# Swapping side chains on a minibinder against a phasin

The target was a phasin family protein from Rhodospirillales, or possibly one domain of it. Phasins coat the polyester storage granules of bacteria.

Target sequence: MTDKFAAATKTFEDAVSAAKQNVDGLVKSQQEQFEKASAQILKGFDELTALTKGNVDAVVKSGTIVAKGAEEAGKQVASFTQSSLEKSAATGKALLAVKTIQELVELQSSFAKASFETFVKESAKLQELSLKTAKDAFAPINDRLQVTVETLSKPVAAKAA

The site lay in the N-terminal part of the target, on largely helical segments rich in alanine, valine, leucine and phenylalanine. The binder had 63 residues, folded as two helices joined by a loop.

Starting binder: SHYTRRTLRMTIGQLERAARELRRILRELREEGGPEEEIRAIEMMIRTLEMMIRMLEAQLAAA

All structures and binding outcomes here were computed, and none was measured. Each round made one or more swaps in the binder and compared the result with the parent, the best design up to that point.

## Round 1: T7D

T7D was expected to leave affinity about the same. In the binder's first helix, Thr7 had rested against target Asn22 and Leu26. Aspartate kept only Leu26, which binder Tyr3 no longer touched. These contacts seemed to count for little, and the starting design remained the parent.

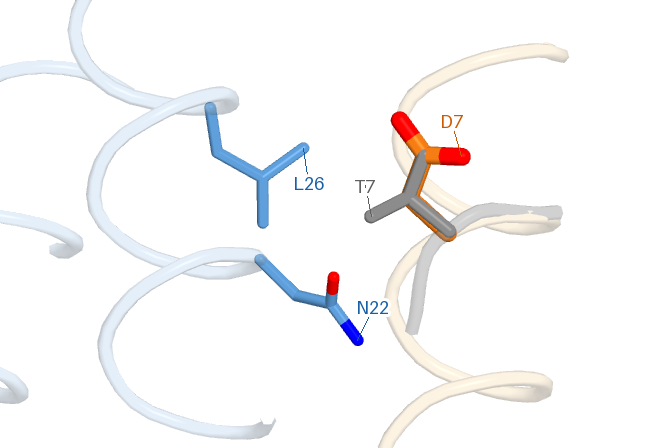
T7D near target Asn22 and Leu26, with the old side chain gray, the new one orange and target residues blue. In every panel, a dashed line is a polar contact in that particular model; a bond that most other predictions lack is treated as absent in the text.

## Round 2: E38S and I42V

E38S with I42V was level with the parent by the score. Early in the second helix, binder Glu38 had touched target Met1, Thr2 and Phe5 and hydrogen-bonded to Thr2, while binder Ile42 had met Phe5 and Ala8. Both smaller replacements reached only Phe5. The hydrogen bonds appeared dispensable, perhaps because water competes well at an exposed chain end. Neither swap was kept.

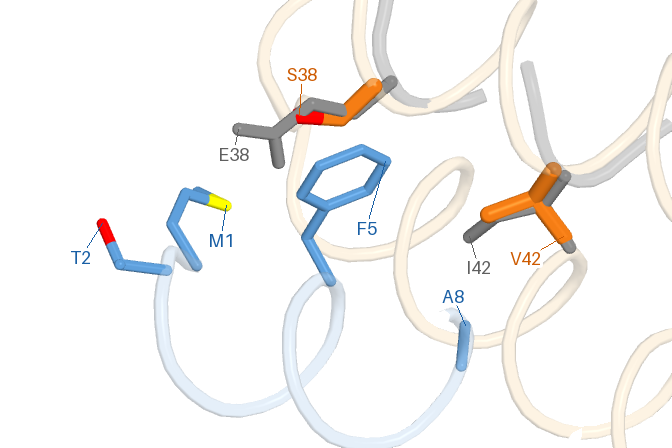
E38S and I42V beside target Met1, Thr2, Phe5 and Ala8.

## Round 3: M51E

No real change in affinity was predicted for M51E. Binder Met51, in the second helix, had lain against target Leu48. With glutamate the pose shifted: it formed a salt bridge with target Lys113, binder Met44 and Met45 reached target Val105, and binder Val-facing Glu37 lost its contacts with target Val59 and Val60. This exchange brought no net gain, and the parent stayed.

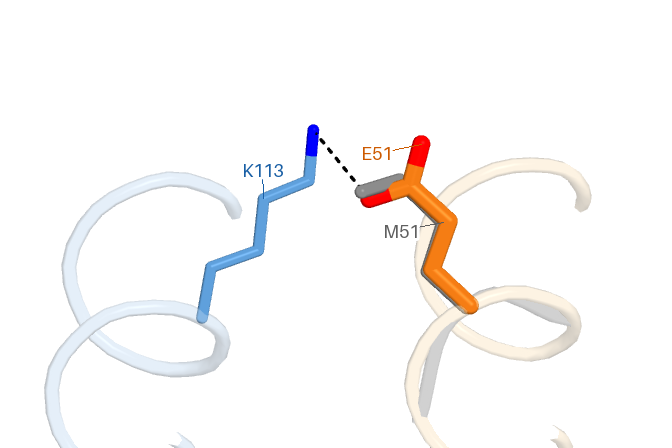
M51E and target Lys113, with the old binder laid onto the new pose.

## Round 4: L15F and T48H

The pairing of L15F and T48H was inferior by the score, and was dropped. Binder Leu15 had fitted against target Ala15 and Ala19. On the other helix, binder Thr48 had touched target Phe12 and hydrogen-bonded to target Thr52. The variant could not be placed reliably. Either ring may have been too bulky for a close fit between helices.

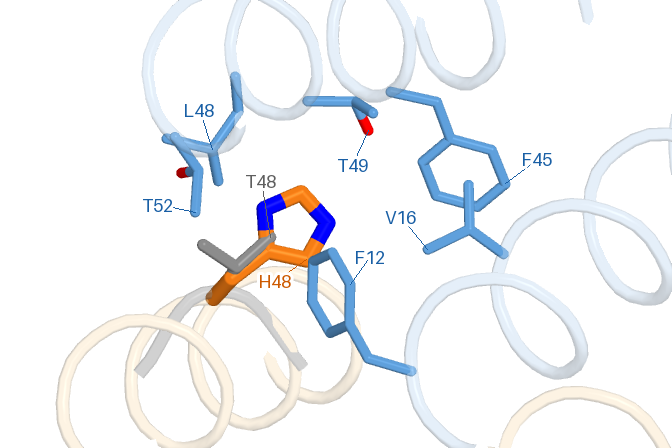
T48H among target Phe12, Val16, Phe45, Leu48, Thr49 and Thr52.

## Round 5: M10L

M10L was expected to make little difference to affinity. Methionine at this first-helix position had only grazed target Asn22, and leucine made no lasting contact. With so little at stake, exchanging one hydrophobic side chain for another plausibly mattered little. The parent kept Met10.

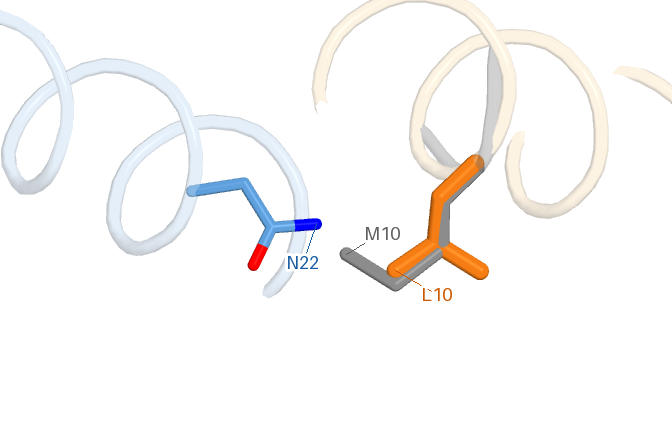
M10L near target Asn22.

## Round 6: E32Q, E38D and L56F

Together, E32Q, E38D and L56F were expected to reduce affinity, and were discarded. Binder Glu32 had formed a salt bridge with target Lys4, Glu38 had bonded to target Thr2, and Leu56 had nestled against target Ile41 and Phe45. No dependable pose emerged. Since serine had been tolerated at position 38, the lost charge at 32 or crowding at 56 seemed likelier causes, though neither was tested alone.

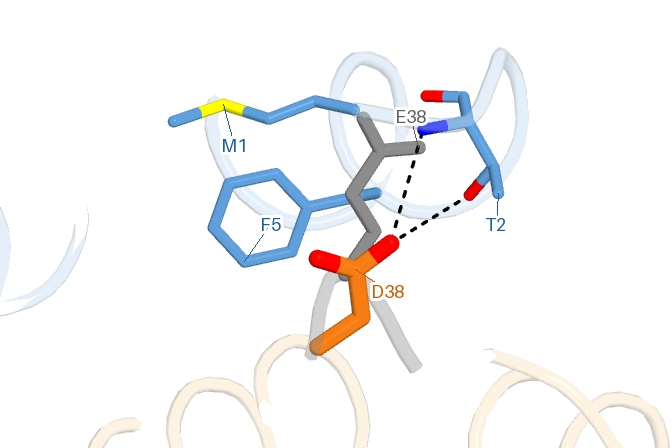
E38D beside target Met1, Thr2 and Phe5.

## Round 7: S1Q, Y3F and L29M

S1Q, Y3F and L29M gave a design on a par with the parent by the score. Neither residue at binder position 1 engaged the target steadily. Phe3 only brushed target Leu26, on which tyrosine had rested. Binder Met29 reached target Lys4 better than leucine had, but binder Glu28 lost Lys4 and Ile25 lost target Ala7. The small changes may have cancelled, and none was retained.

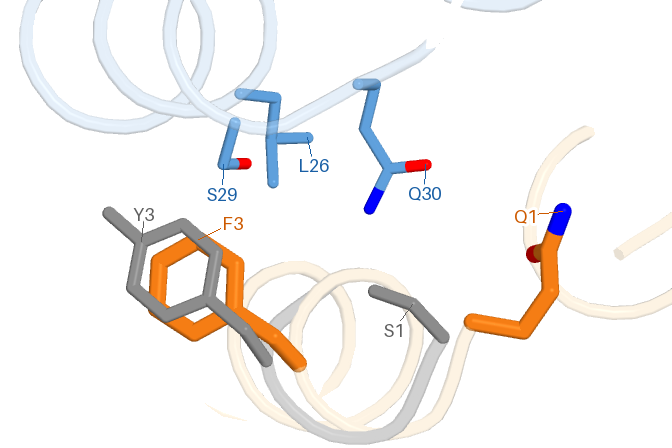
Y3F and S1Q, with target Leu26, Ser29 and Gln30.

## Round 8: I25K, E37Q and E38I

Combining I25K, E37Q and E38I was expected to reduce affinity. Binder Ile25 had covered target Lys4, Ala7 and Ala8, Glu37 had lain along target Val59, Val60 and Gly63, and Glu38 had held target Thr2. The variant's placement was uncertain. A lysine facing two alanines and another positive charge was a plausible culprit, but two acids had also been removed. The parent stood.

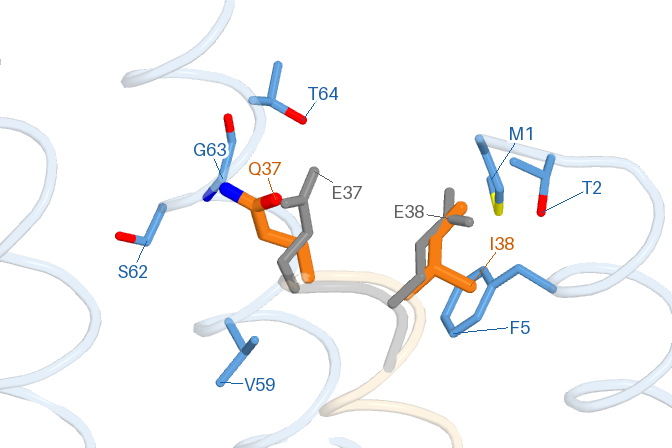
E38I and E37Q laid onto the earlier design's pose, near target Met1, Thr2, Phe5, Val59, Gly63 and Thr64.

## Round 9: Q14M and L22K

Q14M plus L22K proved inferior by the score and was set aside. In the first helix, binder Gln14 had hydrogen-bonded to target Asn22, and binder Leu22 had sat against target Ala8, Thr11 and Phe12. No convincing complex was predicted. Burying a charge on that largely nonpolar patch would probably be costly, although the loss of glutamine's hydrogen bond may have contributed.

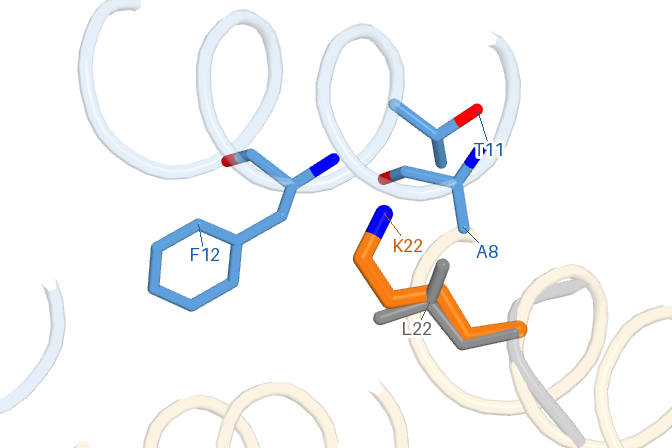
L22K laid onto the earlier design's pose, facing target Ala8, Thr11 and Phe12.

## Round 10: Y3N, I25V and E38M

Predicted affinity hardly moved with Y3N, I25V and E38M. Binder Asn3 gave up target Leu26, Val25 kept only target Lys4, and Met38 kept only target Phe5. Binder Glu28 and Glu32 also lost their packing against Lys4, while Pro35 gained target Met1. This end of the interface apparently tolerated some thinning, and position 25 accepted a smaller hydrophobic residue. The parent was unchanged.

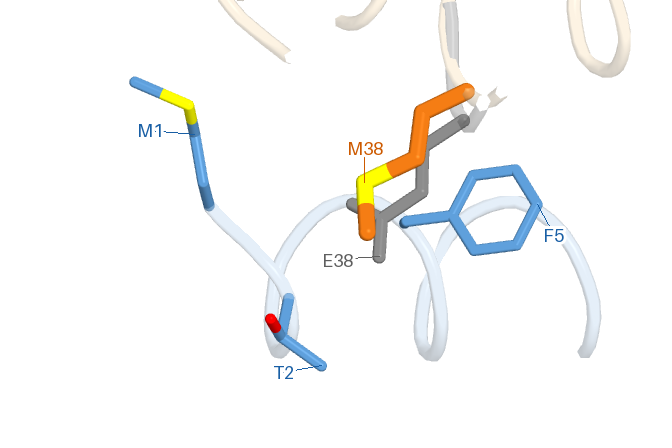
E38M beside target Met1, Thr2 and Phe5.

## Round 11: A18G

By the score, A18G was neither superior nor inferior. Alanine and glycine alike made only glancing contact with target Thr11 and Ala15 from the middle of the first helix. Binder Leu49 gained a contact with target Ala15, but without evident benefit, so Ala18 stayed.

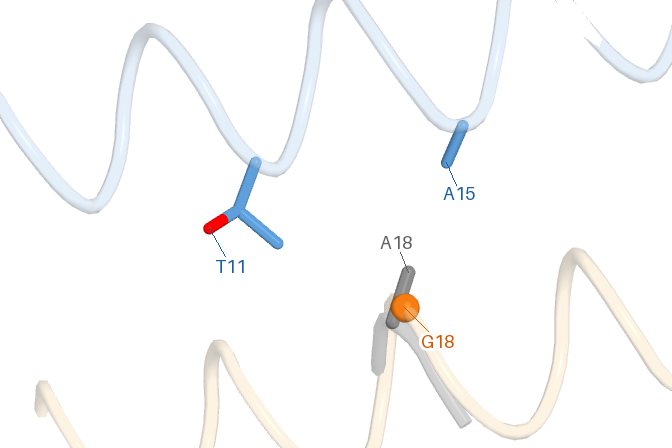
A18G opposite target Thr11 and Ala15.

## Round 12: T4V and M51R

T4V with M51R was expected to enhance affinity, and this design became the parent. Binder Val4 leaned on target Phe34 as threonine had, with a methyl in place of a hydroxyl, which should suit an aromatic neighbor. Binder Arg51 retained methionine's contact with target Leu48, presumably through its long aliphatic stem, and binder Thr48 now touched that leucine too. The gain could not be assigned to either swap alone.

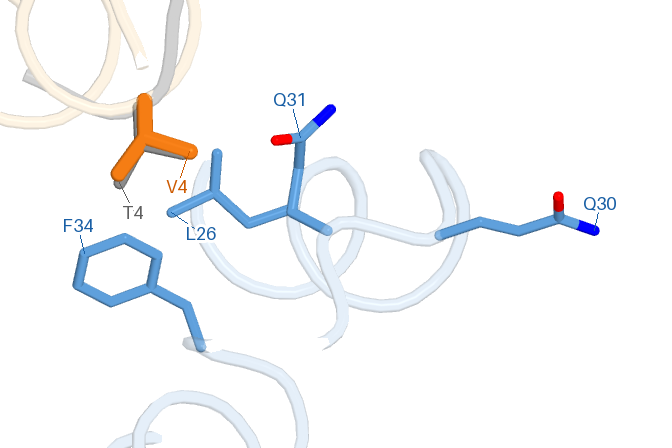
T4V with target Leu26, Gln30, Gln31 and Phe34.

## Round 13: Q59L

Q59L was superior by the score and was carried forward. Near the end of the second helix, binder Gln59 had touched target Phe34, Ala37 and Ile41. Leucine made firm contact only with Phe34, and binder Thr48 slipped off target Leu48. The benefit therefore probably came from chemistry more than from contact area, since leucine spared this hydrophobic patch a polar amide.

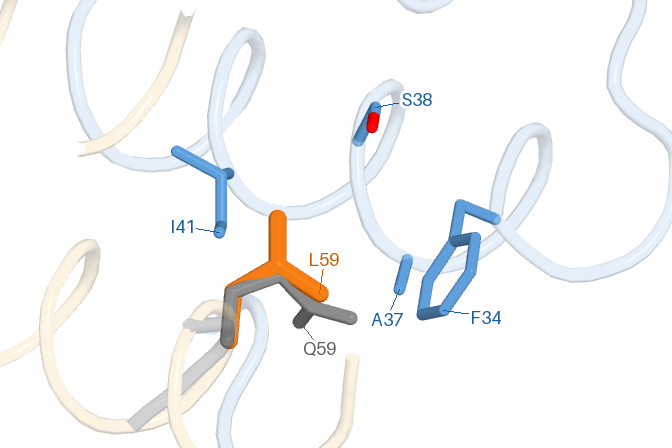
Q59L beside target Phe34, Ala37, Ser38 and Ile41.

## Round 14: M10R, E36P and A41G

Enhanced affinity was predicted for M10R, E36P and A41G, and all three entered the parent. Binder Arg10 skimmed target Asn22 as methionine had, and position 36 stayed clear of the target. Binder Gly41 loosened alanine's contacts with target Phe5 and Val56, while binder Arg40 gained one with target Val59. The contacts offered no clear explanation, though proline often suits the first turn of a helix, where position 36 lay.

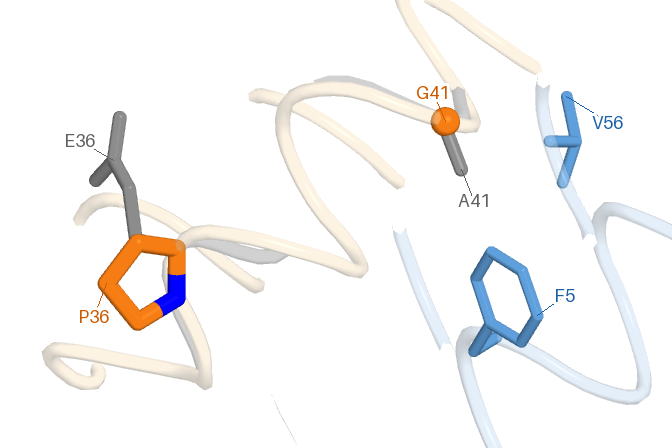
A41G and E36P, with target Phe5 and Val56.

## Round 15: E28D, L29I and L49Q

E28D, L29I and L49Q together matched the parent by the score. The shorter binder Asp28 still touched target Lys4 but lost the salt bridge glutamate had made in the parent, and Ile29 drew back from the same lysine. Binder Gln49 stayed against target Phe12 as leucine had, suggesting room for a neutral polar side chain there. The swaps were not adopted.

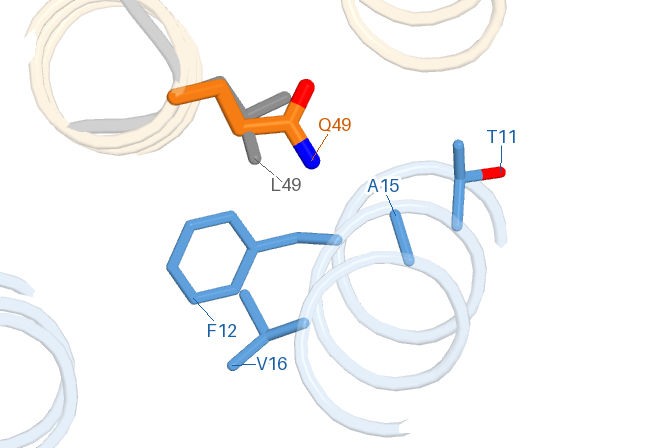
L49Q beside target Thr11, Phe12, Ala15 and Val16.

## Round 16: R10K

R10K was expected to preserve affinity without adding to it. Both basic side chains made only faint contact with target Asn22, consistent with binder position 10 lying at the rim of the interface. Arg10 remained.

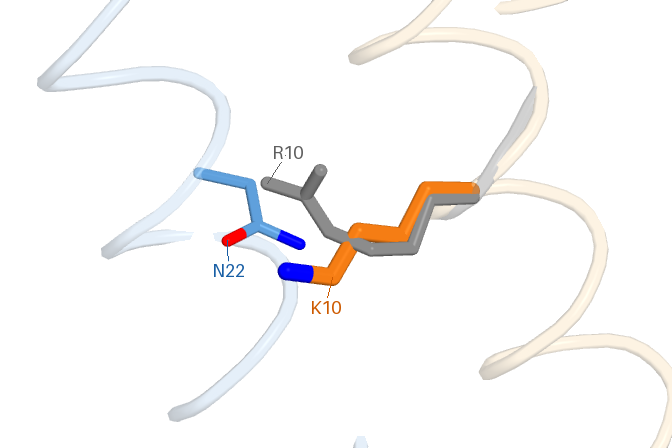
R10K near target Asn22.

## Round 17: A62G

A62G was expected to reduce affinity and was not kept. Binder Ala62, at the tip of the second helix, had just brushed target Phe34, and glycine lost that touch. So faint a contact hardly explained the result. Glycine may have frayed the helix end beside binder Leu59.

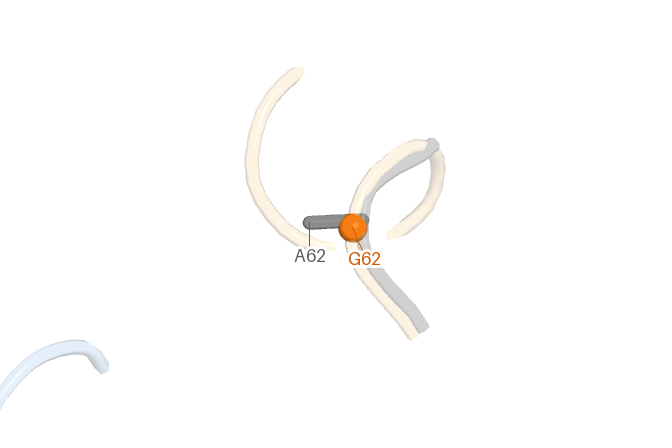
A62G, with no target residue close enough to be drawn.

## Round 18: T11I and E37R

T11I with E37R was far inferior by the score, and the parent stood. Binder Ile11 still met target Ala19 and Asn22 but could not make threonine's hydrogen bond to Asn22. Binder Arg37 kept glutamate's contacts with target Val59, Val60 and Gly63 and added a hydrogen bond to target Thr64. Binder Thr7 also lost Asn22, and Ala63 lost target Phe34. The missing bond to Asn22, the charge reversal or both could have been responsible, and the new bond did not compensate.

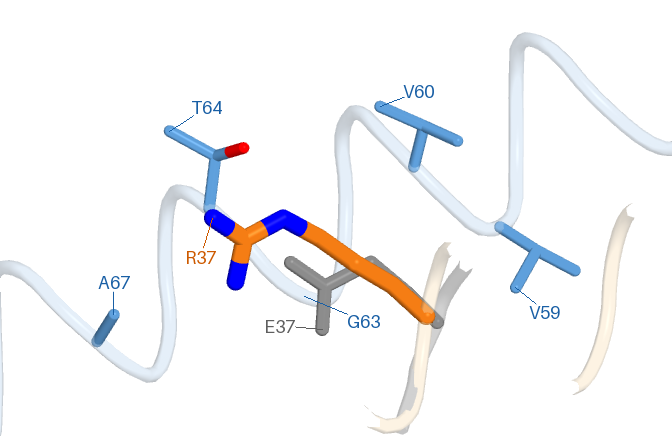
E37R along target Val59, Val60, Gly63, Thr64 and Ala67.

## Round 19: R40V and A58P

R40V and A58P were jointly expected to enhance affinity, and both were kept. Binder Val40 took over arginine's contact with target Val59, a nonpolar pairing that may have fitted better. Position 58 made no steady contact before or after. Proline tends to bend a helix, which might explain why binder Met52 lost target Leu48 and Met55 lost target Ile41. The two swaps' contributions remained unresolved.

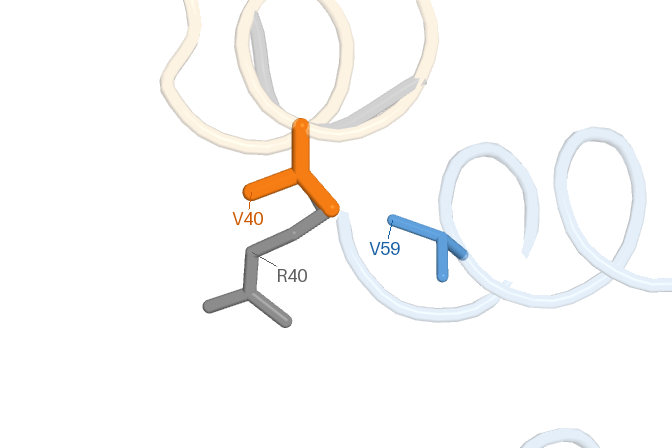
R40V against target Val59.

## The final design

The design from round 19 was the best overall, far superior to the start by the score and with a confidently predicted interface. It carried T4V, M10R, E36P, R40V, A41G, M51R, A58P and Q59L.

Final binder: SHYVRRTLRRTIGQLERAARELRRILRELREEGGPPEEIVGIEMMIRTLERMIRMLEPLLAAA

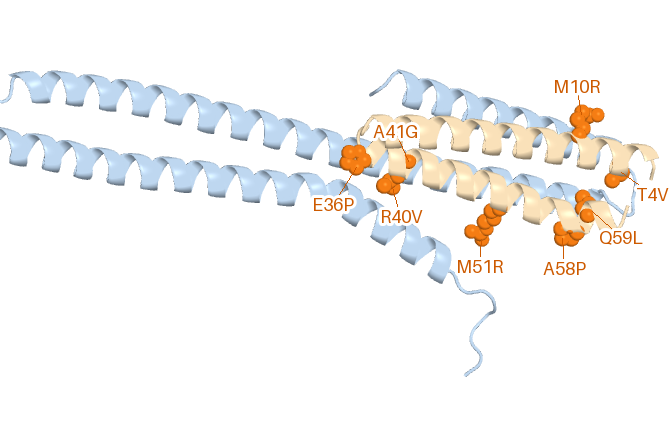
The whole final complex, with the target pale blue, the binder pale orange and the side chains that differ from the start as orange spheres.

## What the target wants from a binder

The predictions favored hydrophobic side chains facing the target's nonpolar helices. Binder Leu15, Leu22, Ile25, Met45, Met52 and Leu56 formed much of this core, covering target Phe5, Ala8, Phe12, Ala15, Ala19, Ile41 and Phe45. Leucine at binder position 59, against target Phe34, was the only gain isolated to one swap. Valines at binder positions 4 and 40, facing target Phe34 and Val59, fitted the same pattern but arrived with other swaps.

The favored designs also kept the hydrogen bonds from binder Thr11 and Gln14 to target Asn22 and from binder Thr48 to target Thr52, along with Glu37 and the salt bridge from binder Glu32 to target Lys4. These were changed only in combinations, so their individual worth remained uncertain. Binder positions 3, 7, 10, 18 and 38 were more forgiving.

The predictions argued against glycine at binder position 62. Less certainly, they disfavored lysine at 22 or 25, bulky rings at 15, 48 or 56, and the combination of isoleucine at 11 with arginine at 37.